# Nanobody replacements against a Mor-type transcription activator

## The target and its site

The target is a Mor transcription activator domain-containing protein from the bacterium Eikenella corrodens, and the sequence here may be one domain of it. The Mor family takes its name from a phage Mu protein that switches on transcription of phage genes.

Target sequence: MRQIEFSEDDFRDVQHLIPEAFWAVVRVVGVSNAWDLVRHWGGTFFPVGQNRRGAGKKLHAVLVEIVGTEELAQQLETMYLAERGFYVPKCEDAFREMRDRAIRRDFDRLTGQELYPMKAYLAVRNLALDYGLTERRVWEIMKNTDIAPPKSTAQASLFAA

The binder is a nanobody, a single antibody domain that usually reaches its target through three loops, CDR1, CDR2 and CDR3. It is the first template, the design each variant is compared with until a better one replaces it.

Starting nanobody: QVQLQESGGGLVQAGGSLRLSCKASGITSSLALMTWYRQAPGKERELVALINRGGSPRTVDSVKGRFTISRDNVQNTVYLEMNNLKPEDTAVYYCNAIGSPDLEEYWGQGTQVTVSS

Computed backbone of the complex, before any changes:
Amino acid sequence: MRQIEFSEDDFRDVQHLIPEAFWAVVRVVGVSNAWDLVRHWGGTFFPVGQNRRGAGKKLHAVLVEIVGTEELAQQLETMYLAERGFYVPKCEDAFREMRDRAIRRDFDRLTGQELYPMKAYLAVRNLALDYGLTERRVWEIMKNTDIAPPKSTAQASLFAA
Amino acid sequence: QVQLQESGGGLVQAGGSLRLSCKASGITSSLALMTWYRQAPGKERELVALINRGGSPRTVDSVKGRFTISRDNVQNTVYLEMNNLKPEDTAVYYCNAIGSPDLEEYWGQGTQVTVSS
């Protein structure tokens, strides 16, 4: 099964599917770093402490690597010290939507070629193999439209610059 | 539509206290995250404190222990209690809100805080 690569634009276009409980983290570290937290720690509780012992020092170093700077890591840790950490969501709805959008884009590309457009059934078969889905599931995805961000194309302050 | 109006700024001596208010009007039930920013002359706007819908406050390290953010859902008002003020806290303070699920962003006009030495 091929590993799906998503662009920065793909992640930007689904940030409205990030759970509301995580928005404070997104505001602090920026949406790009927040997605890195989700990819590495999704579905887990990230512990925060005084960072005086070996395990705490290692976790601090991991956080710095993910969010990019010592300052951002310390700020996030300070904000969550009283709760001794924060939950990192899986964001399954967001990743599913990115996959489905990629499938719809790839279908349009394969079947919309001017010179030798691919037949729809063949495009669906190729996409099912590429994405590790059934052909039936790919046809279902093609029937749906993107879950659009509400109303504003100027994506909210959750945008990374 | 949501509108935000800040109040409570002013001139205060170092070591003093101020309480900023940000009153939200309009369809405020959508507001998920409320944030205070500040911008000193010649500097970039910086995050100071946040509070989510459930009332969980967060503050940045530079003001921790001195500033407290709180939310009154009856009056639709967010407060920033500022204690032990220092000259480096001098800035225009801005209230910000993000609505759910639309991600619509709202800004207040800002309120000046000046801390004399």
């Amino acid at each position: 099964m091929r590993q799906i690569e998503f662009s920065e634009d793909d992640f930007r276009d689904v940030q409205h599917l990030i759970p509301e409980a995580f928005w404070a983290v997104v505001r602090v570290v920026g949406v790009s770093n927040a997605w890195d937290l989700v990819r590495h720690w999704g579905g887990t509780f990230f512990p925060v402490g005084q960072n005086r012992r070996g395990a705490g020092k290692k976790l601090h170093a991991v956080l710095v690597e993910i969010v990019g700077t010592e300052e951002l890591a310390q700020q996030l840790e300070t904000m969550y010290l009283a709760e001794r950490g924060f939950y990192v969501p899986k964001c399954e709805d967001a990743f599913r939507e990115m996959r489905d959008r990629a499938i719809r884009r790839d279908f349009d590309r394969l079947t919309g070629q001017e010179l030798y457009p691919m037949k729809a059934y063949l495009a669906v078969r190729n996409l099912a193999l590429d994405y590790g889905l059934t052909e039936r599931r790919v046809w279902e995805i093609m029937k749906n439209t993107d879950i659009a961000p509400p109303k504003s194309t100027a994506q909210a302050s959750l945008f990374a610059a | 539509q949501v509108q935000l109006q800040e109040s409570g700024g002013g001139l205060v001596q170092a070591g003093g206290s101020l309480r900023l208010s940000c009153k939200a009007s309009g369809i405020t039930s959508s507001l998920a995250l409320m944030t205070w920013y500040r911008q000193a002359p010649g500097k970039e706007r910086e995050l100071v404190a946040l509070i989510n819908r459930g009332g969980s406050p967060r503050t940045v390290d530079s003001v921790k222990g001195r500033f407290t953010i709180s939310r009154d859902n009856v009056q639709n008002t967010v407060y920033l209690e500022m204690n032990n003020l220092k000259p480096e806290d001098t800035a225009v303070y801005y209230c910000n809100a993000i609505g759910s699920p639309d991600l619509e962003e709202y800004w207040g006009q800002g309120t000046q805080v000046t801390v004399s030495s």

Numbering simply counts along each chain as shown, not by an antibody scheme. Structures and outcomes alike are computed: each effect is a model's judgment of a predicted interface, and no experiment has checked it.

In the starting model, the nanobody covers a largely helical surface of the target. Trp23 and Arg27 lie at its center, met by the binder's Leu33, Leu50 and Ile98. Two acidic target residues, Glu20 and Glu83, form salt bridges with the binder's Arg53 and Arg58. Nearby target loops add Pro150, which touches the binder's Asp102, and Leu158, which touches its Leu103.

## Across the helices: Glu20, Met79 and Glu83

Hey, histidine in place of Ala32, valine in place of Arg58 and tyrosine in place of Asp102, all together: good idea or bad idea for binding?

Prediction: Bad idea; binding drops sharply, and the template stays. In the template, CDR1's Ala32 sits against the target's Glu20 and Trp23, CDR2's Arg58 bonds with Glu83 and the backbone of Met79, and CDR3's Asp102 rests on Pro150. The model can't place the new side chains with confidence. Valine has no charge to offer Glu83, which may contribute, but the three replacements can't be separated.

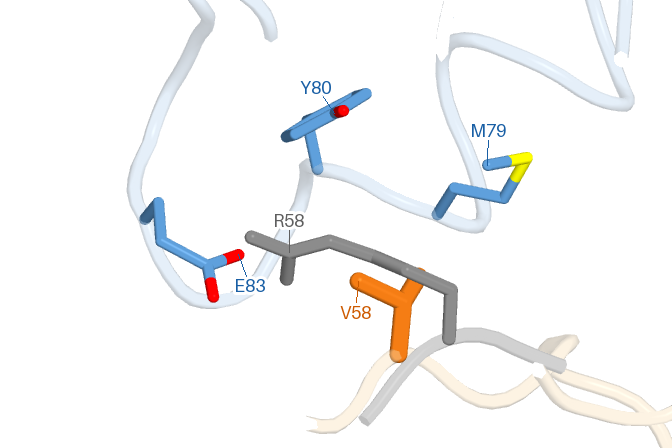
Valine in place of Arg58, with the new side chain in orange, the old one in gray, and the target's Met79, Tyr80 and Glu83 in blue. Dashes in these pictures mark polar contacts in a single prediction; the text counts only contacts that most of the models share.

Is histidine in place of Arg53 an upgrade?

Prediction: No, a downgrade, though not among the most severe sizes a model can report. The template is unchanged. Arg53, in CDR2, forms a salt bridge with the target's Glu20. Histidine is shorter and mostly uncharged at neutral pH, so it is probably a weaker partner for that acid. Its own contacts remain uncertain in the model.

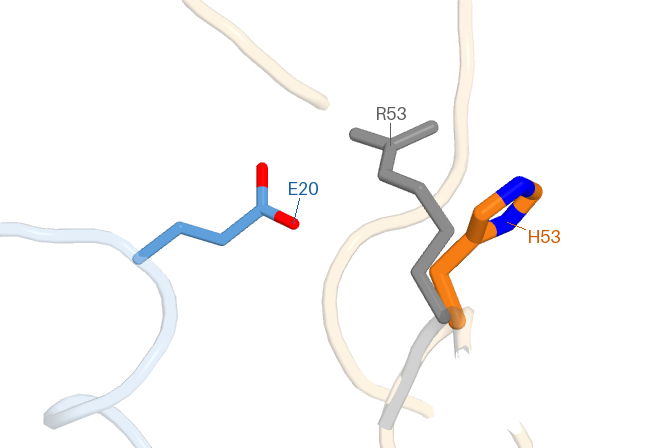
Histidine in place of Arg53, laid onto the template's pose beside the target's Glu20.

Should I expect methionine in place of Ala32, lysine in place of Arg58 and glycine in place of Ser100 to leave binding intact, or change it?

Prediction: Change it, much for the worse, so the template holds. Ala32 and CDR3's Ser100 both touch the target's Glu20 and Trp23, and Ser100 also hydrogen-bonds to Glu20. Arg58 holds Glu83 and packs on Met79 and Tyr80. Lysine keeps the positive charge, but glycine has no side chain to bond with Glu20, a likely part of the loss. No reliable pose shows how the blame divides.

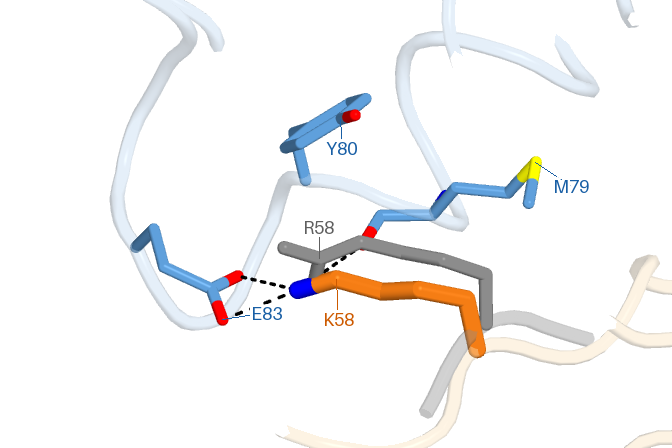
Lysine in place of Arg58, near the target's Met79, Tyr80 and Glu83.

## The center: Trp23 and Arg27

I'm planning to introduce phenylalanine in place of Ile98. What happens to binding?

Prediction: Binding decreases by a large margin, and the template is kept. Ile98, in CDR3, packs against the target's Trp23 and Arg27. Phenylalanine is also hydrophobic but bulkier, so the likeliest problem is room rather than polarity. The model doesn't settle on a position for the ring.

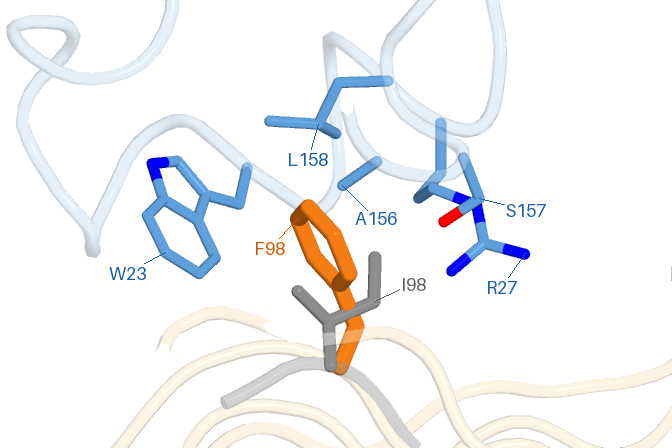
Phenylalanine in place of Ile98, laid onto the template's pose near the target's Trp23, Arg27, Ala156, Ser157 and Leu158.

Hey, methionine in place of Leu33: good idea or bad idea for binding?

Prediction: Bad idea; binding falls steeply, and the template stands. CDR1's Leu33 touches the target's Trp23, Ala24 and Arg27. Methionine is similar in size and also hydrophobic, so the known contacts don't explain so large a loss, and the variant's own contacts are unclear.

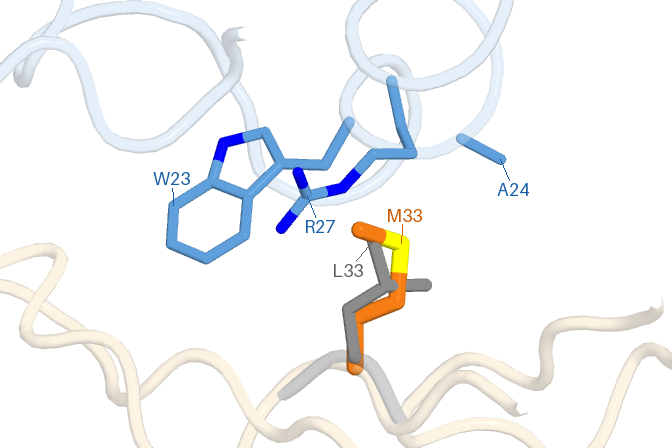
Methionine in place of Leu33, beside the target's Trp23, Ala24 and Arg27.

Is isoleucine in place of Arg58 an upgrade?

Prediction: No, a severe downgrade, and the template carries on. This time position 58 changes alone. Arg58 supplies a salt bridge to the target's Glu83, a hydrogen bond to the backbone of Met79, and packing on Met79 and Tyr80. Isoleucine can pack but can't form either polar bond, which probably costs it here. Where it would settle is left open.

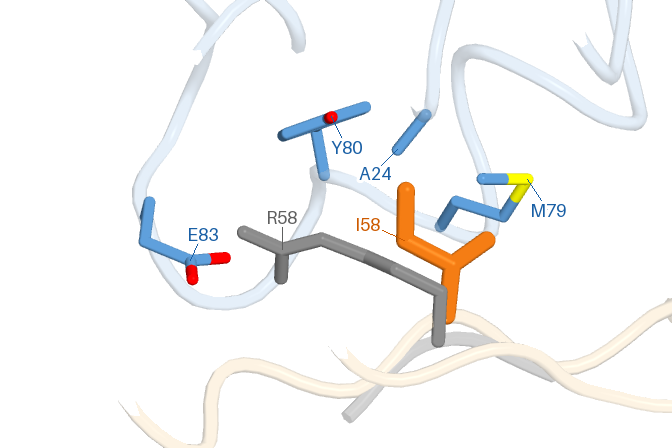
Isoleucine in place of Arg58, laid onto the template's pose near the target's Ala24, Met79, Tyr80 and Glu83.

Should I expect leucine in place of Ala32 to leave binding to the target intact, or change it?

Prediction: Change it, markedly for the worse, with the template retained. Ala32 is a small residue resting on the target's Glu20 and Trp23. Leucine is considerably larger, so there may be too little space for it. The model offers no dependable pose to confirm this.

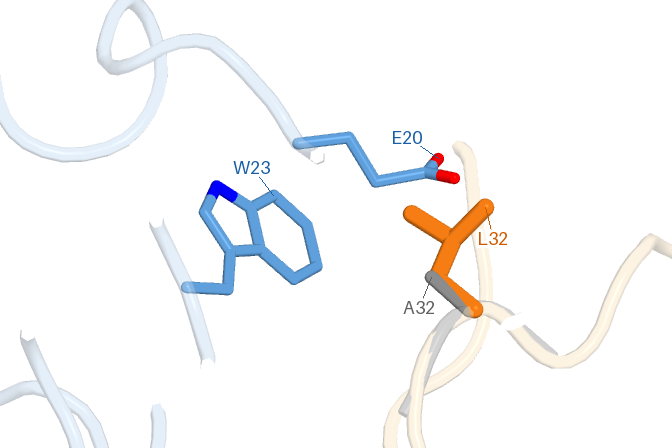
Leucine in place of Ala32, laid onto the template's pose beside the target's Glu20 and Trp23.

## The end of CDR3, beside Arg27

I'm planning to introduce phenylalanine in place of Arg53, glutamate in place of Asp102 and leucine in place of Glu105. What happens to binding?

Prediction: Binding decreases heavily, leaving the template as it was. Arg53 pairs with the target's Glu20, Asp102 rests on Pro150, and Glu105, late in CDR3, makes only slight contact with Arg27. Two of the replacements remove a charge that faces an opposite charge on the target, a plausible cause. The new contacts are unresolved, and the individual shares unknown.

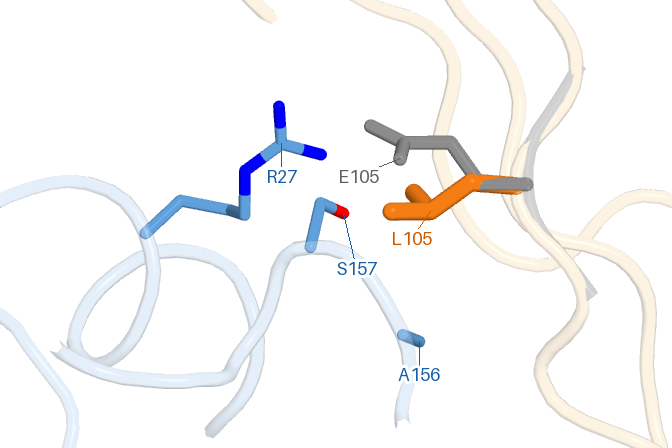
Leucine in place of Glu105, laid onto the template's pose near the target's Arg27, Ala156 and Ser157.

Hey, valine in place of Glu105, on its own: good idea or bad idea for binding?

Prediction: Bad idea; binding drops a great deal, and the template remains. Glu105 has only that light contact with the target's Arg27, yet changing it alone is costly. Valine is smaller and uncharged, so it can't offer Arg27 a negative partner. Its placement isn't trustworthy enough to say more.

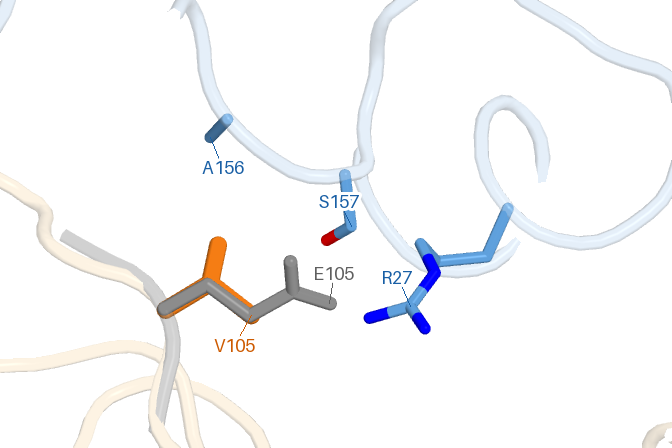
Valine in place of Glu105, laid onto the template's pose near the target's Arg27, Ala156 and Ser157.

Is the trio of glycine in place of Ala32, glycine in place of Arg58 and proline in place of Gly99 an upgrade?

Prediction: No, a major downgrade, and the template isn't replaced. Ala32 touches the target's Glu20 and Trp23, Arg58 grips Glu83 and Met79, and CDR3's Gly99 just grazes Trp23. Glycine at 58 removes the whole side chain and its bonds, which likely hurts. Proline may also stiffen CDR3, but nothing here isolates either effect, and the resulting pose is doubtful.

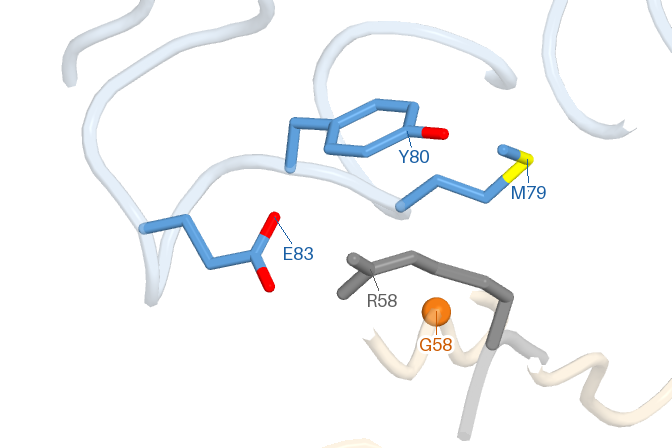
Glycine in place of Arg58, near the target's Met79, Tyr80 and Glu83.

Should I expect glutamine in place of Glu105 to leave binding intact, or change it?

Prediction: Change it, far for the worse; the template persists. Glutamine is nearly the same size as glutamate and still polar, but it is neutral. That makes the negative charge near the target's Arg27 the likely feature of value, even though the template's contact there is slight. The model is unsure of glutamine's own contacts.

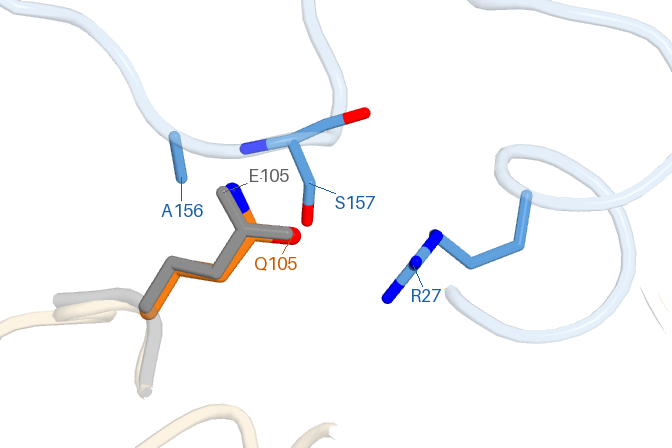
Glutamine in place of Glu105, laid onto the template's pose near the target's Arg27, Ala156 and Ser157.

I'm planning to introduce valine in place of Leu50, glutamate in place of Arg58 and valine in place of Ile98. What happens to binding?

Prediction: Binding decreases dramatically, and the template is untouched. CDR2's Leu50 packs on the target's Arg27, Ile98 packs on Trp23 and Arg27, and Arg58 pairs with Glu83. Glutamate at 58 sets a negative charge near the negative Glu83, so repulsion is a reasonable suspect. The two valines came along with it, however, and no firm pose separates them.

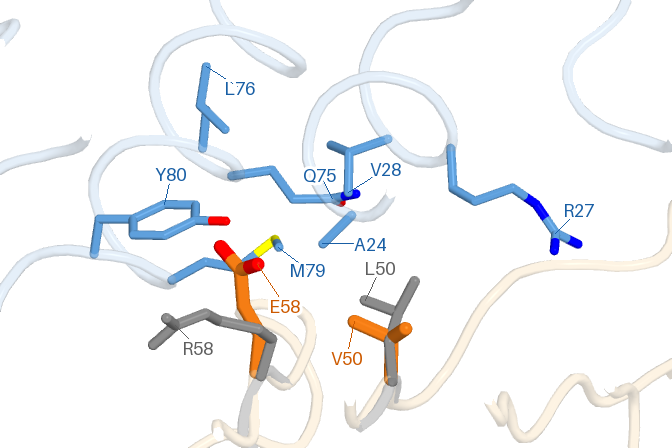
Glutamate in place of Arg58 and valine in place of Leu50, laid onto the template's pose near the target's Ala24, Arg27, Val28, Gln75, Leu76, Met79 and Tyr80.

## CDR3 and the target's loops

Hey, tryptophan in place of Asp102: good idea or bad idea for binding?

Prediction: Good idea, and affinity rises by a wide margin. This variant becomes the new template. Asp102 touched only Pro150 on the target. Trp102 packs on His16, Ile147, Ala148, Pro149 and Pro150. A large aromatic side chain suits this mostly hydrophobic patch better than a small charged one, which probably explains the gain.

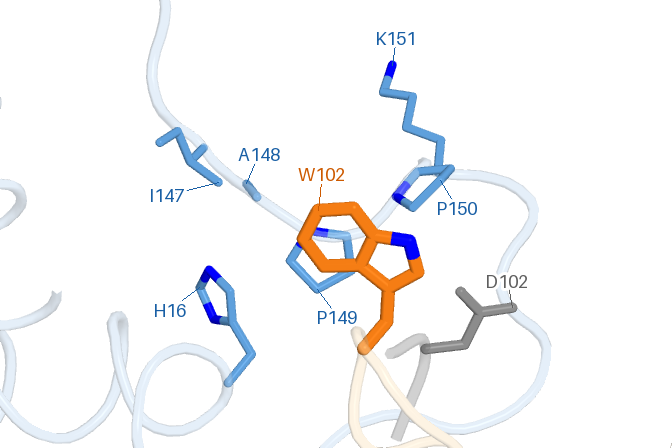
Tryptophan in place of Asp102, among the target's His16, Ile147, Ala148, Pro149, Pro150 and Lys151.

Is valine in place of Ile98, now alongside Trp102, an upgrade?

Prediction: No, more of a sidegrade. Binding is about the same, so the template keeps Ile98. Isoleucine packs on the target's Trp23 and Arg27; valine keeps Trp23, loses Arg27 and picks up Phe159. Both are compact and hydrophobic, which fits the near-even result.

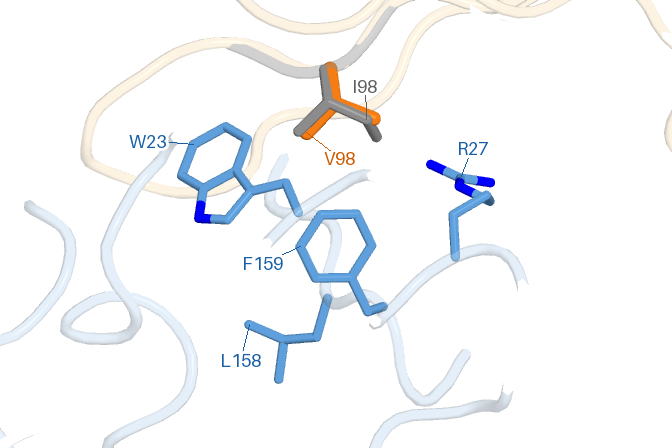
Valine in place of Ile98, near the target's Trp23, Arg27, Leu158 and Phe159.

Should I expect valine in place of Ile98, glutamine in place of Ser100 and valine in place of Leu103 to leave binding intact, or change it?

Prediction: Change it, drastically for the worse; the template with Trp102 stays. Valine at 98 is tolerated alone, so the trouble probably involves the other two, singly or together. Ser100 hydrogen-bonds to the target's Glu20, and Leu103 packs on Gln15, His16, Trp23 and Leu158. Valine is smaller than leucine and may fill that last spot less well. The variant's contacts can't be read confidently.

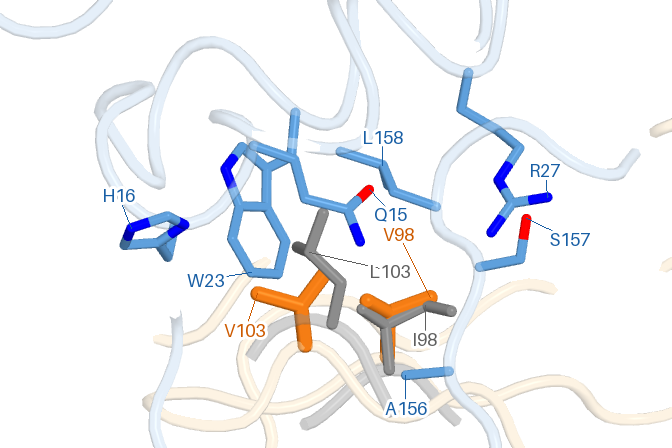
Valine in place of both Leu103 and Ile98, near the target's Gln15, His16, Trp23, Arg27, Ala156, Ser157 and Leu158.

I'm planning to introduce leucine in place of Pro57, phenylalanine in place of Arg58 and arginine in place of Ser100. What happens to binding?

Prediction: Binding increases clearly, and this variant becomes the template. Pro57, in CDR2, had no steady contact, and Leu57 only brushes the target's Met79. Phe58 gives up Arg58's bonds to Glu83 and Met79 but packs on Val28, Gln75 and Met79. Arg100 turns Ser100's hydrogen bond with Glu20 into a salt bridge and still packs on Trp23. Elsewhere, the binder's Ser56 now bonds with Glu83 and Thr35 with Arg27, while Val60, Asp61 and Lys64 lose their contacts. The new charge pair and the aromatic packing plausibly outweigh the losses, but the three replacements aren't tested apart.

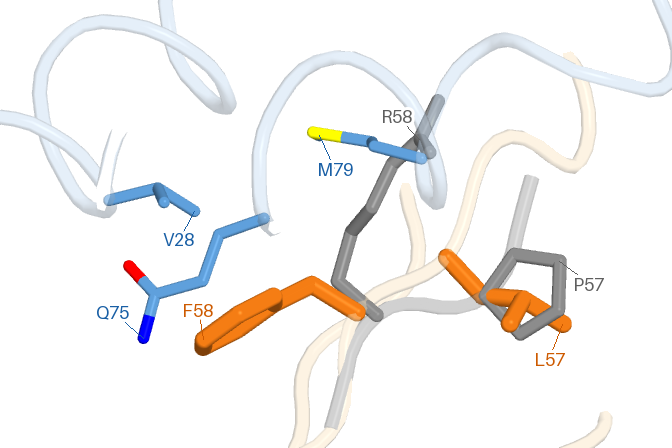
Phenylalanine in place of Arg58 and leucine in place of Pro57, near the target's Val28, Gln75 and Met79.

## The overall best

The last template is the best design overall, predicted to bind far better than the start, with moderate confidence in its interface. It differs by Leu57, Phe58, Arg100 and Trp102.

Final nanobody: QVQLQESGGGLVQAGGSLRLSCKASGITSSLALMTWYRQAPGKERELVALINRGGSLFTVDSVKGRFTISRDNVQNTVYLEMNNLKPEDTAVYYCNAIGRPWLEEYWGQGTQVTVSS

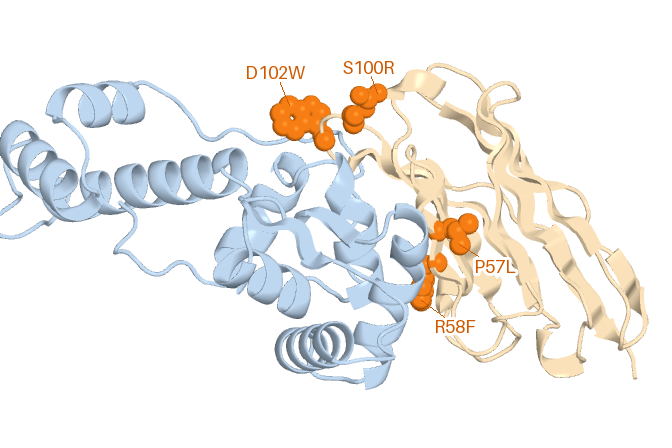
The whole final complex, with the target in pale blue, the binder in pale orange and the side chains that differ from the start as orange spheres.

## What this target wants from a binder

The predictions favor a large aromatic at binder position 102, where tryptophan covers the target's Ile147 to Pro150 stretch. This is the clearest lesson, since that replacement was made alone. Tyrosine and glutamate appeared there only in losing combinations, so neither is judged on its own.

Around the target's Trp23 and Arg27, they favor compact hydrophobic side chains: leucine at 33, and isoleucine or valine at 98, but not phenylalanine. Position 32 is best kept as alanine, with leucine a poor choice. Leu103 is worth keeping too, though its valine replacement was never tested alone.

Charge matters at the edges. The target's Glu20 favors a positive partner, with Arg53 preferred over histidine and Arg100 a promising addition. Glu105 should stay negative: leucine, valine and glutamine all accompany large predicted losses, and in the final model it forms a salt bridge with Arg27.

Position 58 calls for more caution. Arginine works in the starting setting and isoleucine alone does not, yet phenylalanine succeeds alongside Leu57, Arg100 and Trp102. A salt bridge from 58 to Glu83 is therefore not indispensable, but whether phenylalanine would succeed without its companions remains open.